# Substitutions in a minibinder for a CinA domain-containing protein

A lone tryptophan sits on a strand near the C-terminal end of the target, a CinA domain-containing protein from Alphaproteobacteria. The sequence used may represent just one domain.

Target: MVDNQVMRVLDAFRRQSLRIVTAESCTGGLIAAALTEIGGSSDAVEGGFVTYSNALKQSALGVQAATLQIHGAVSEATVAEMAEGALRSAPDASVSIAVSGVAGPGGGSPDKPVGLVCFGWMRRGHAALSAARNFPGDRRAVRAATVGYALTLLEQIAADASD

Starting design, a minibinder of 66 residues: MTLEEAREEFLRLARRFLAKGGTVFIVVVEEPVDDDDDDDDDDRYRYRYSFPYRNGDDTIRATAVA

Structure prediction before any mutation:
């Protein structure tokens, strides 16, 4: 299923000359790994950032200190800035996808339980968009679901771009 | 993203929603900013503008900070 989904994403992006840059935290690079598992991905994948720490979110992607202080690393505000920063840092990319979440088993709180994952994405020339999802299961399940939903968002971006 | 860029994207999204008979609105939140702290700017603020909308079961936000 994920391999078929990746193929659809790559085919759609190639047809429209769109290029992907990722900005990952809780997934540790798994989105980029999924996108590059299949040969020929270099036509549609620019690269990615793995900004696990808050400091690296700031220095590599330009996430504002105030955003991290006010909203925390797992927030729609933070992933929107990660997506913006990824596009700024990757001028040949046309689409960014960013994730930050609580994969567990620890790190959850009442406001941000294990399984909460925020998604940010941006087309160059458009506003950054964001959403939040709550995924069930353990760390592996949350990370896998995050990859799947990121790919779904990329499919939707490509579909919207063709309109 | 600048405020002007967010406004243009907001208008683009609003045309899609209004064409479908939807309602649009903007949420504005004032956020304190404390970088060089209190030397020259106790009143430093930024404004977070967001345009929340439904896409299926998801709530999606277009966001800008000014």
């Amino acid at each position: 299923m994920v391999d078929n989904q990746v193929m659809r994403v790559l085919d759609a992006f190639r047809r429209q000359s769109l290029r992907i840059v990722t900005a990952e935290s809780c997934t540790g690079g798994l989105i980029a790994a999924a996108l590059t598992e299949i040969g020929g991905s270099s036509d549609a994948v620019e690269g990615g950032f793995v900004t696990y720490s808050n400091a690296l979110k700031q220095s590599a992607l330009g996430v504002q200190a105030a955003t991290l202080q006010i909203h925390g690393a797992v927030s729609e505000a933070t992933v929107a800035e990660m997506a913006e920063g990824a596009l700024r840092s990757a001028p040949d990319a046309s689409v960014s996808i960013a994730v930050s979440g609580v994969a567990g088993p620890g790190g959850g709180s009442p406001d941000k339980p294990v399984g909460l994952v925020c998604f940010g994405w941006m087309r160059r020339g458009h506003a950054a968009l964001s959403a939040a999802r709550n995924f069930p299961g353990d760390r592996r399940a949350v990370r896998a679901a995050t990859v799947g939903y990121a790919l779904t968002l990329l499919e939707q971006i490509a579909a919207d771009a063709s309109d | 993203m600048t405020l002007e860029e967010a406004r243009e994207e907001f208008l683009r999204l609003a045309r899609r929603f209004l064409a479908k008979g939807g309602t649009v609105f903007i949420v504005v939140v004032e956020e304190p900013v404390d970088d060089d702290d209190d030397d020259d700017d106790d009143d430093r603020y930024r404004y977070r503008y967001s345009f929340p909308y439904r896409n299926g079961d998801d709530t999606i936000r277009a966001t800008a900070v000014a």

All structures and binding outcomes here came from prediction, and none from measurement. A script chose the substitutions, and each variant was built on and compared with the working design, the best one up to that point.

## 1. I to N at position 60, T to I at position 63

Both residues lay in the binder's third strand. The starting design could not be placed reliably on the target, so neither had known contacts. The predicted result was a setback. This variant also lacked a dependable placement, leaving the loss unexplained.

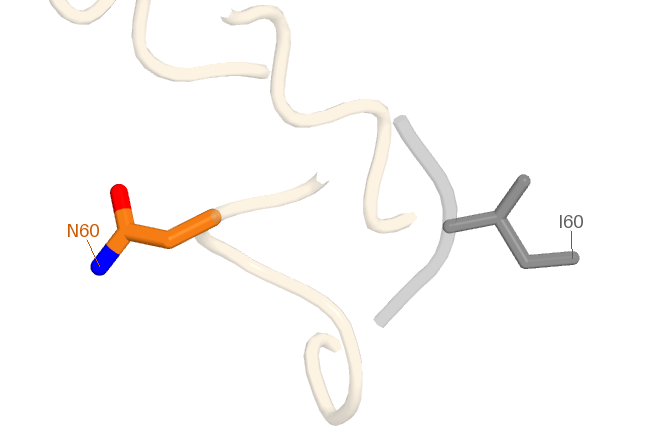
I to N at position 60, with the old side chain gray and the new one orange; target residues are blue in close-ups, but none is near enough here. These views use one predicted model apiece and draw its polar contacts as dashes; a bond that most other predictions lack is treated as absent in the text.

## 2. D to Y at position 58, A to W at position 62

Two small residues of the third strand, with no known partners, became aromatic. The starting design was predicted to remain the better binder. The added rings brought no well-defined complex.

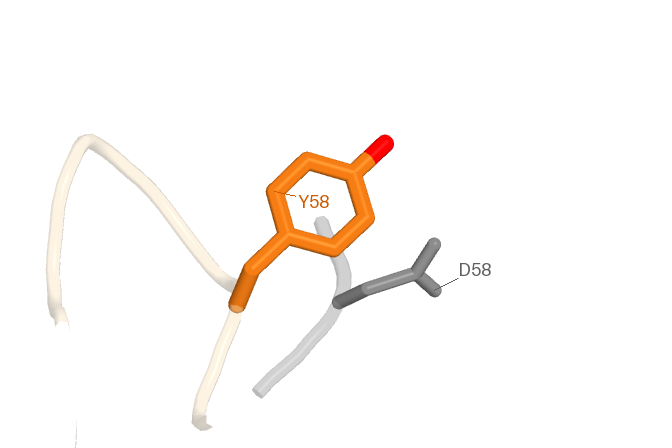
D to Y at position 58, with no target residue in range.

## 3. R to Y at position 16, E to Q at position 31

These substitutions removed a positive charge from the binder's helix and a negative one from its first strand, neither with established contacts. The variant was modelled to bind less well than the working design. Its position on the target stayed uncertain.

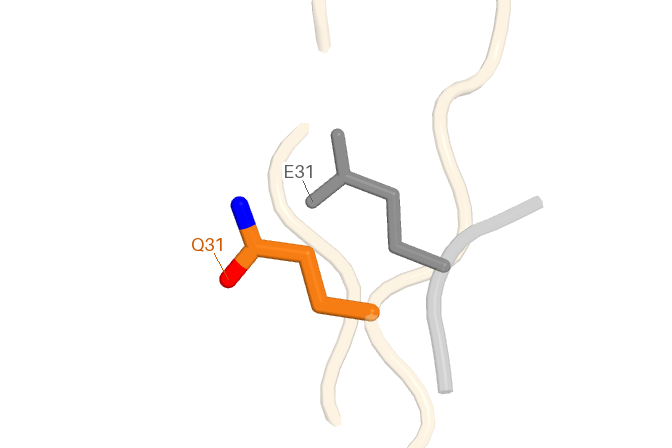
E to Q at position 31, with no target residue nearby.

## 4. E to Q at position 9, R to E at position 16

In the helix, one acid became an amide and an arginine became an acid; their original partners were unknown. The computed verdict for binding was impairment. Without a trustworthy pose, no particular charge interaction could be blamed.

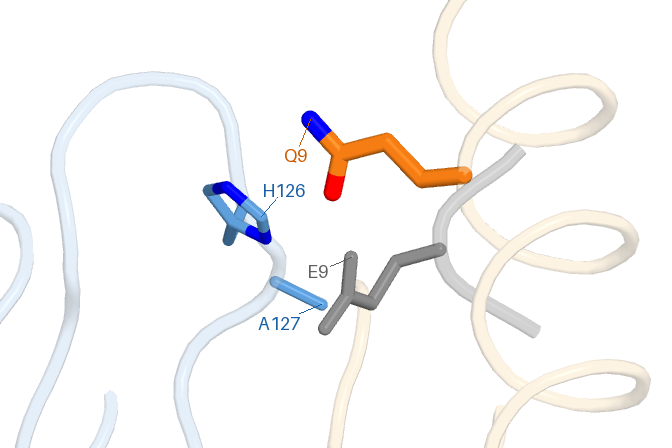
E to Q at position 9, beside target H126 and A127.

## 5. I to N at position 60, R to K at position 61

Asparagine at 60 was tried again, now beside a substitution that preserved positive charge. Neither old strand residue had an assignable contact. Predicted binding was reduced. The model again settled on no clear arrangement that could explain why.

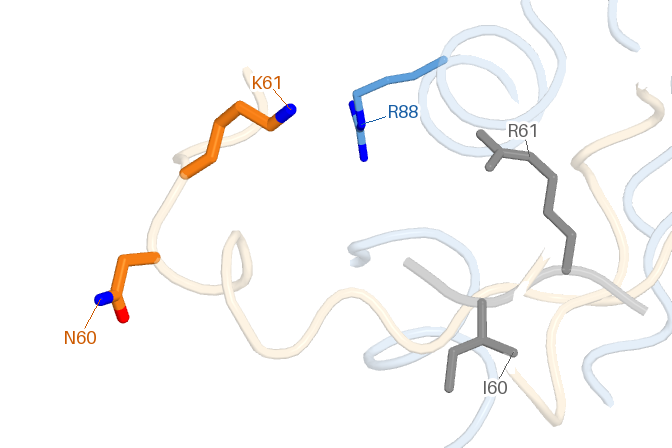
R to K at position 61 and I to N at position 60, with target R88.

## 6. E to T at position 31, R to S at position 48

Long charged side chains in the first and second strands, both without known partners, gave way to short hydroxyl-bearing ones. In the prediction, this was a step backward. The binding mode remained unresolved.

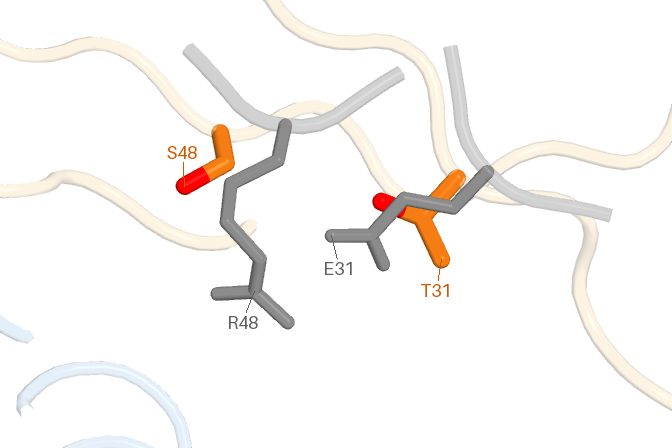
R to S at position 48 and E to T at position 31, with no target residue in range.

## 7. E to D at position 9, Y to Q at position 53

A helix acid was shortened and a second-strand ring removed, neither having defined contacts. The starting design was expected to outperform this variant, and was kept. No reliable complex emerged to suggest a reason.

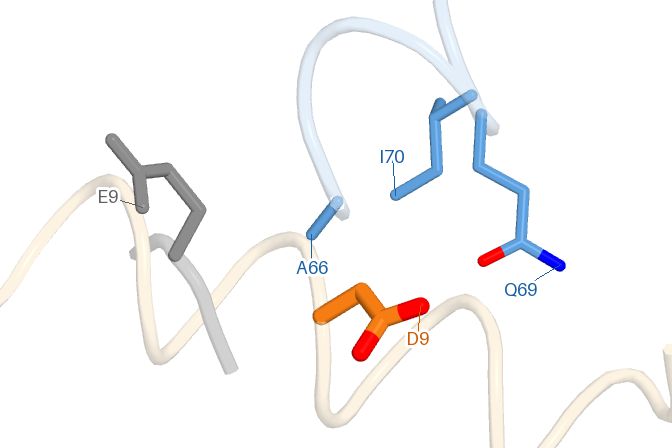
E to D at position 9, with target A66, Q69 and I70.

## 8. E to A at position 8, T to V at position 59

Helix residue E8 and third-strand residue T59 had no known partners. The variant was predicted to bind better and became the working design.

Contacts could now be assigned: binder V59 grazed target S130 and A131, while A8 had no lasting partner. Alanine favors helices and valine suits strands, so either may have steadied the binder.

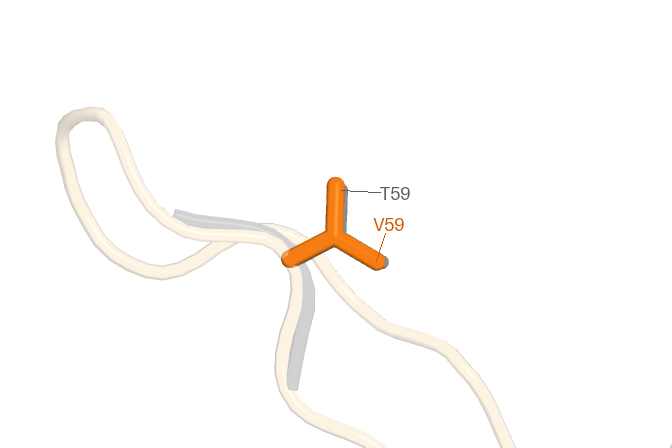
T to V at position 59, with no target residue close enough to draw.

## 9. V to S at position 27, P to V at position 52

Neither V27 in the first strand nor P52 in the second touched the target consistently. The computed verdict was a large improvement, and both substitutions were carried forward.

The new residues made no steady contact either, but the binder shifted. Its helix residues F10, R12 and L13 came to rest against target A127, H126 and L129, respectively. Binder M1 left target A127, and binder E31 lost its packing with I70 and hydrogen bond to H71. The effect was probably indirect: replacing proline restores a backbone NH, which could regularize a strand, although the serine may also have mattered.

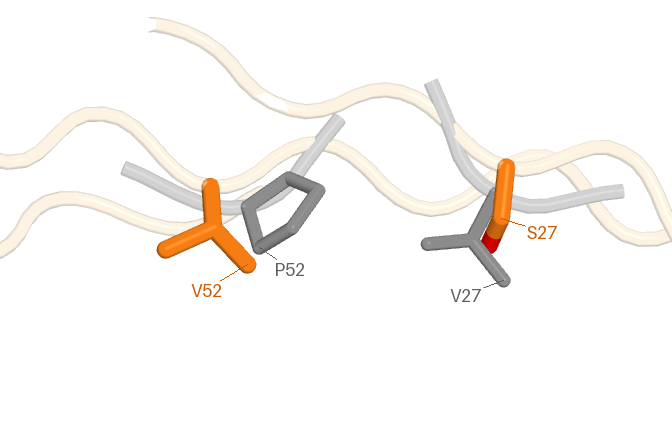
V to S at position 27 and P to V at position 52, with no target residue nearby.

## 10. S to V at position 27, V to T at position 59

Both strand positions reverted to their starting residues. Binder S27 had no steady partner, and V59 brushed target S130, A131 and A132. Predicted binding was greatly reduced.

V27 made no steady contact, and T59 still brushed S130 and A131, so the contacts hardly explained the drop. Since V52 was still present, it evidently could not sustain the predicted gain without S27, V59 or both.

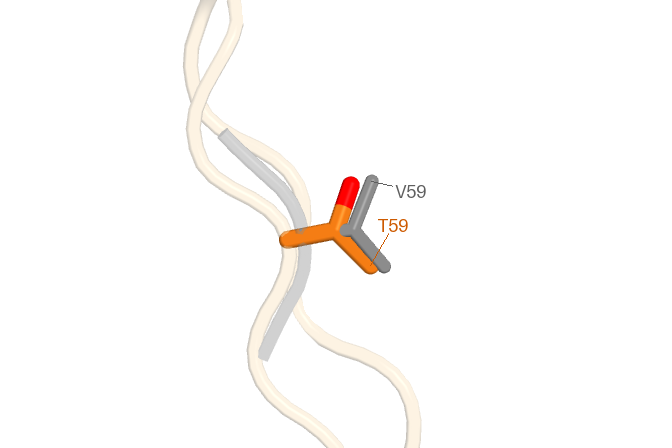
V to T at position 59, with no target residue in range.

## 11. L to Q at position 13, R to N at position 16

In the helix, L13 lay against target L129, while R16 leaned on target D160 and formed a salt bridge with it. The predicted result was a major setback.

The binder no longer had a dependable pose. A polar amide is a poor partner for leucine, so losing the hydrophobic contact was a plausible cause, though the shorter, uncharged residue at 16 could have contributed.

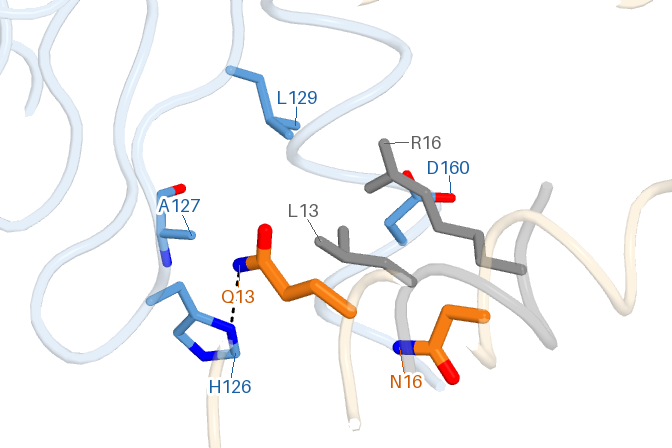
L to Q at position 13 and R to N at position 16, with target H126, A127, L129 and D160.

## 12. E to P at position 9, R to M at position 61

Binder E9 nestled against the target loop at H126 and A127, hydrogen bonding to the histidine and the alanine's backbone. Binder R61 formed a salt bridge with target E76 and a backbone-to-backbone hydrogen bond with S130. The working design was predicted to be by far the better binder.

The variant could not be placed reliably. Proline lacks glutamate's hydrogen-bonding side chain and can distort a helix, while methionine cannot form a salt bridge. Either might have been enough.

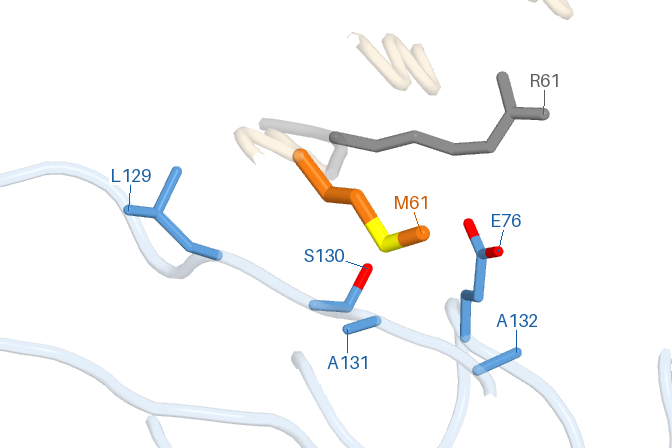
R to M at position 61, with target E76, L129, S130, A131 and A132.

## 13. R to L at position 16, N to K at position 55

Helix residue R16 had its salt bridge and packing with target D160; N55, in the second strand, had no steady partner. This form was modelled to perform better and became the working design.

L16 still lay against D160, without the salt bridge, and K55 made no lasting contact. Binder F17 gained contact with target L129 as F10 left A127. The bridge from position 16 was therefore dispensable here. Leucine may have helped seat the helix's hydrophobic face, but its effect was not separated from that of K55.

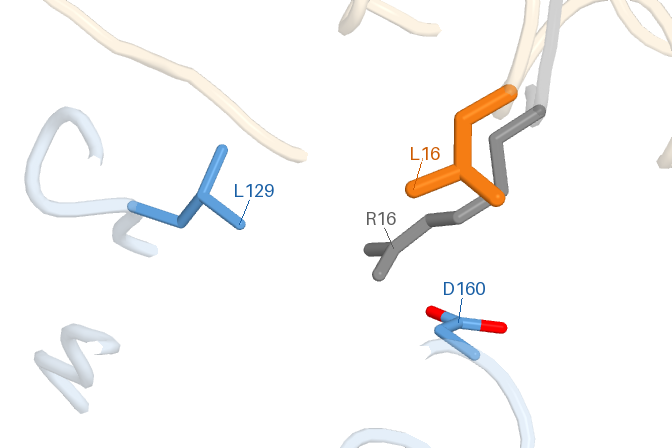
R to L at position 16, with target L129 and D160.

## 14. L to Y at position 16, F to A at position 17

These helix neighbors rested against target D160 and L129, respectively. The predicted verdict was severe impairment.

Y16 kept contact with D160 and added a hydrogen bond to it, but A17 no longer reached L129, and binder K20 lost its salt bridge to D160. The new hydrogen bond apparently could not offset these losses. Removing the phenyl ring, displacing the lysine, or both may have been responsible.

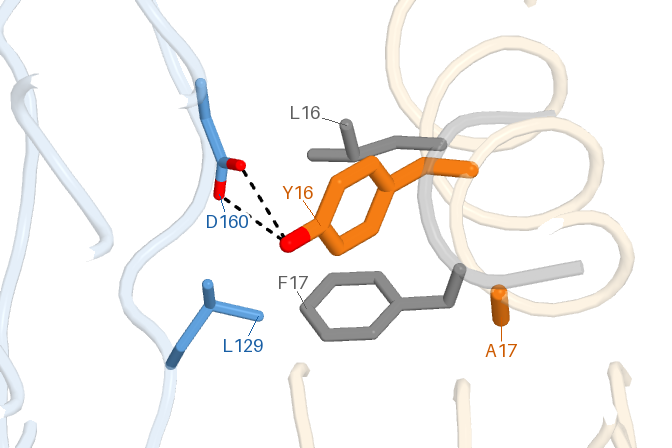
L to Y at position 16 and F to A at position 17, with target L129 and D160.

## 15. V to A at position 33, D to E at position 58

Neither loop residue V33 nor third-strand residue D58 had a steady target contact. Predicted binding was essentially unaltered, and the working design was retained.

A33 gained no partner, and the longer E58 only skimmed target Y149, consistent with modest changes outside the main interface.

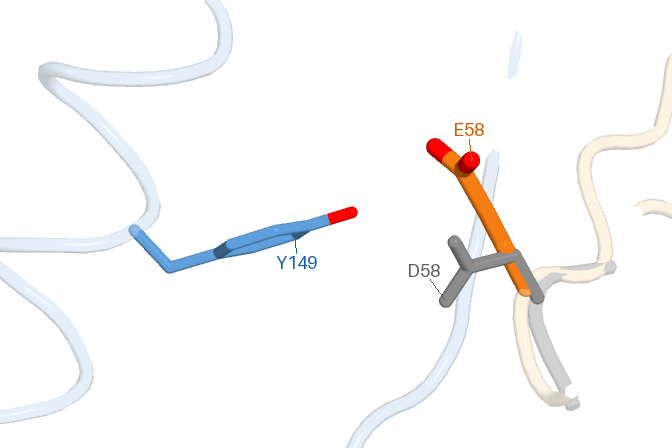
D to E at position 58, with target Y149.

## 16. V to Q at position 59, R to K at position 61

In the third strand, V59 grazed target S130 and A131, while R61 bonded to E76 and the S130 backbone. In the prediction, this was a large setback.

K61 preserved both bonds and also lay against E76; Q59 lightly touched S130, A131 and R133. These contacts did not explain the loss. Valine may support the strand better, as both later variants with a polar residue at 59 were predicted to be far weaker, but each carried another substitution.

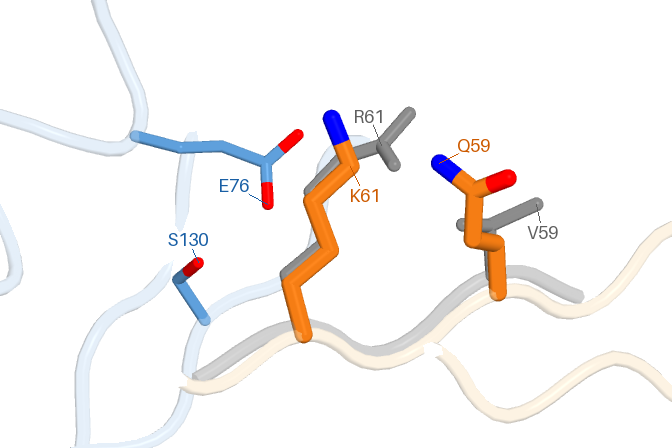
R to K at position 61 and V to Q at position 59, with target E76 and S130.

## What the predictions favor

The best design was variant 13, which combined A8, L16, S27, V52, K55 and V59. It had a confidently modelled interface and was predicted to bind far better than the start.

Final design: MTLEEARAEFLRLARLFLAKGGTVFISVVEEPVDDDDDDDDDDRYRYRYSFVYRKGDDVIRATAVA

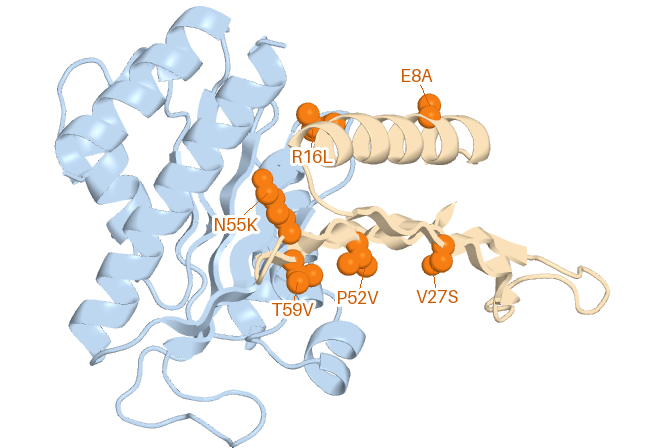
The final complex, with the target pale blue, the binder pale orange and side chains that differ from the start as orange spheres.

The predictions favored hydrophobic side chains around target L129, supplied by binder L13, F17 and I60, with I60 also meeting W121. Polar contacts surrounded this patch. Binder E9 and R12 hydrogen bonded to target H126, although R12 sat near the like charge of target R123. Binder K20 paired with target D160, beside L16. Binder R61 paired with target E76 while its backbone bonded to S130.

For this target, the models thus favored nonpolar residues at binder positions 13, 16, 17 and 60, a hydrogen-bonding acid at 9, and positive charges at 20 and 61, with arginine the safer choice at 61. S27, V52 and V59 were worth keeping despite little direct contact. Because substitutions always came in pairs, individual preferences remained inferences. The changes to avoid, by these predictions, were polar or small replacements facing L129, proline at 9, loss of charge at 61, and polar residues at 59.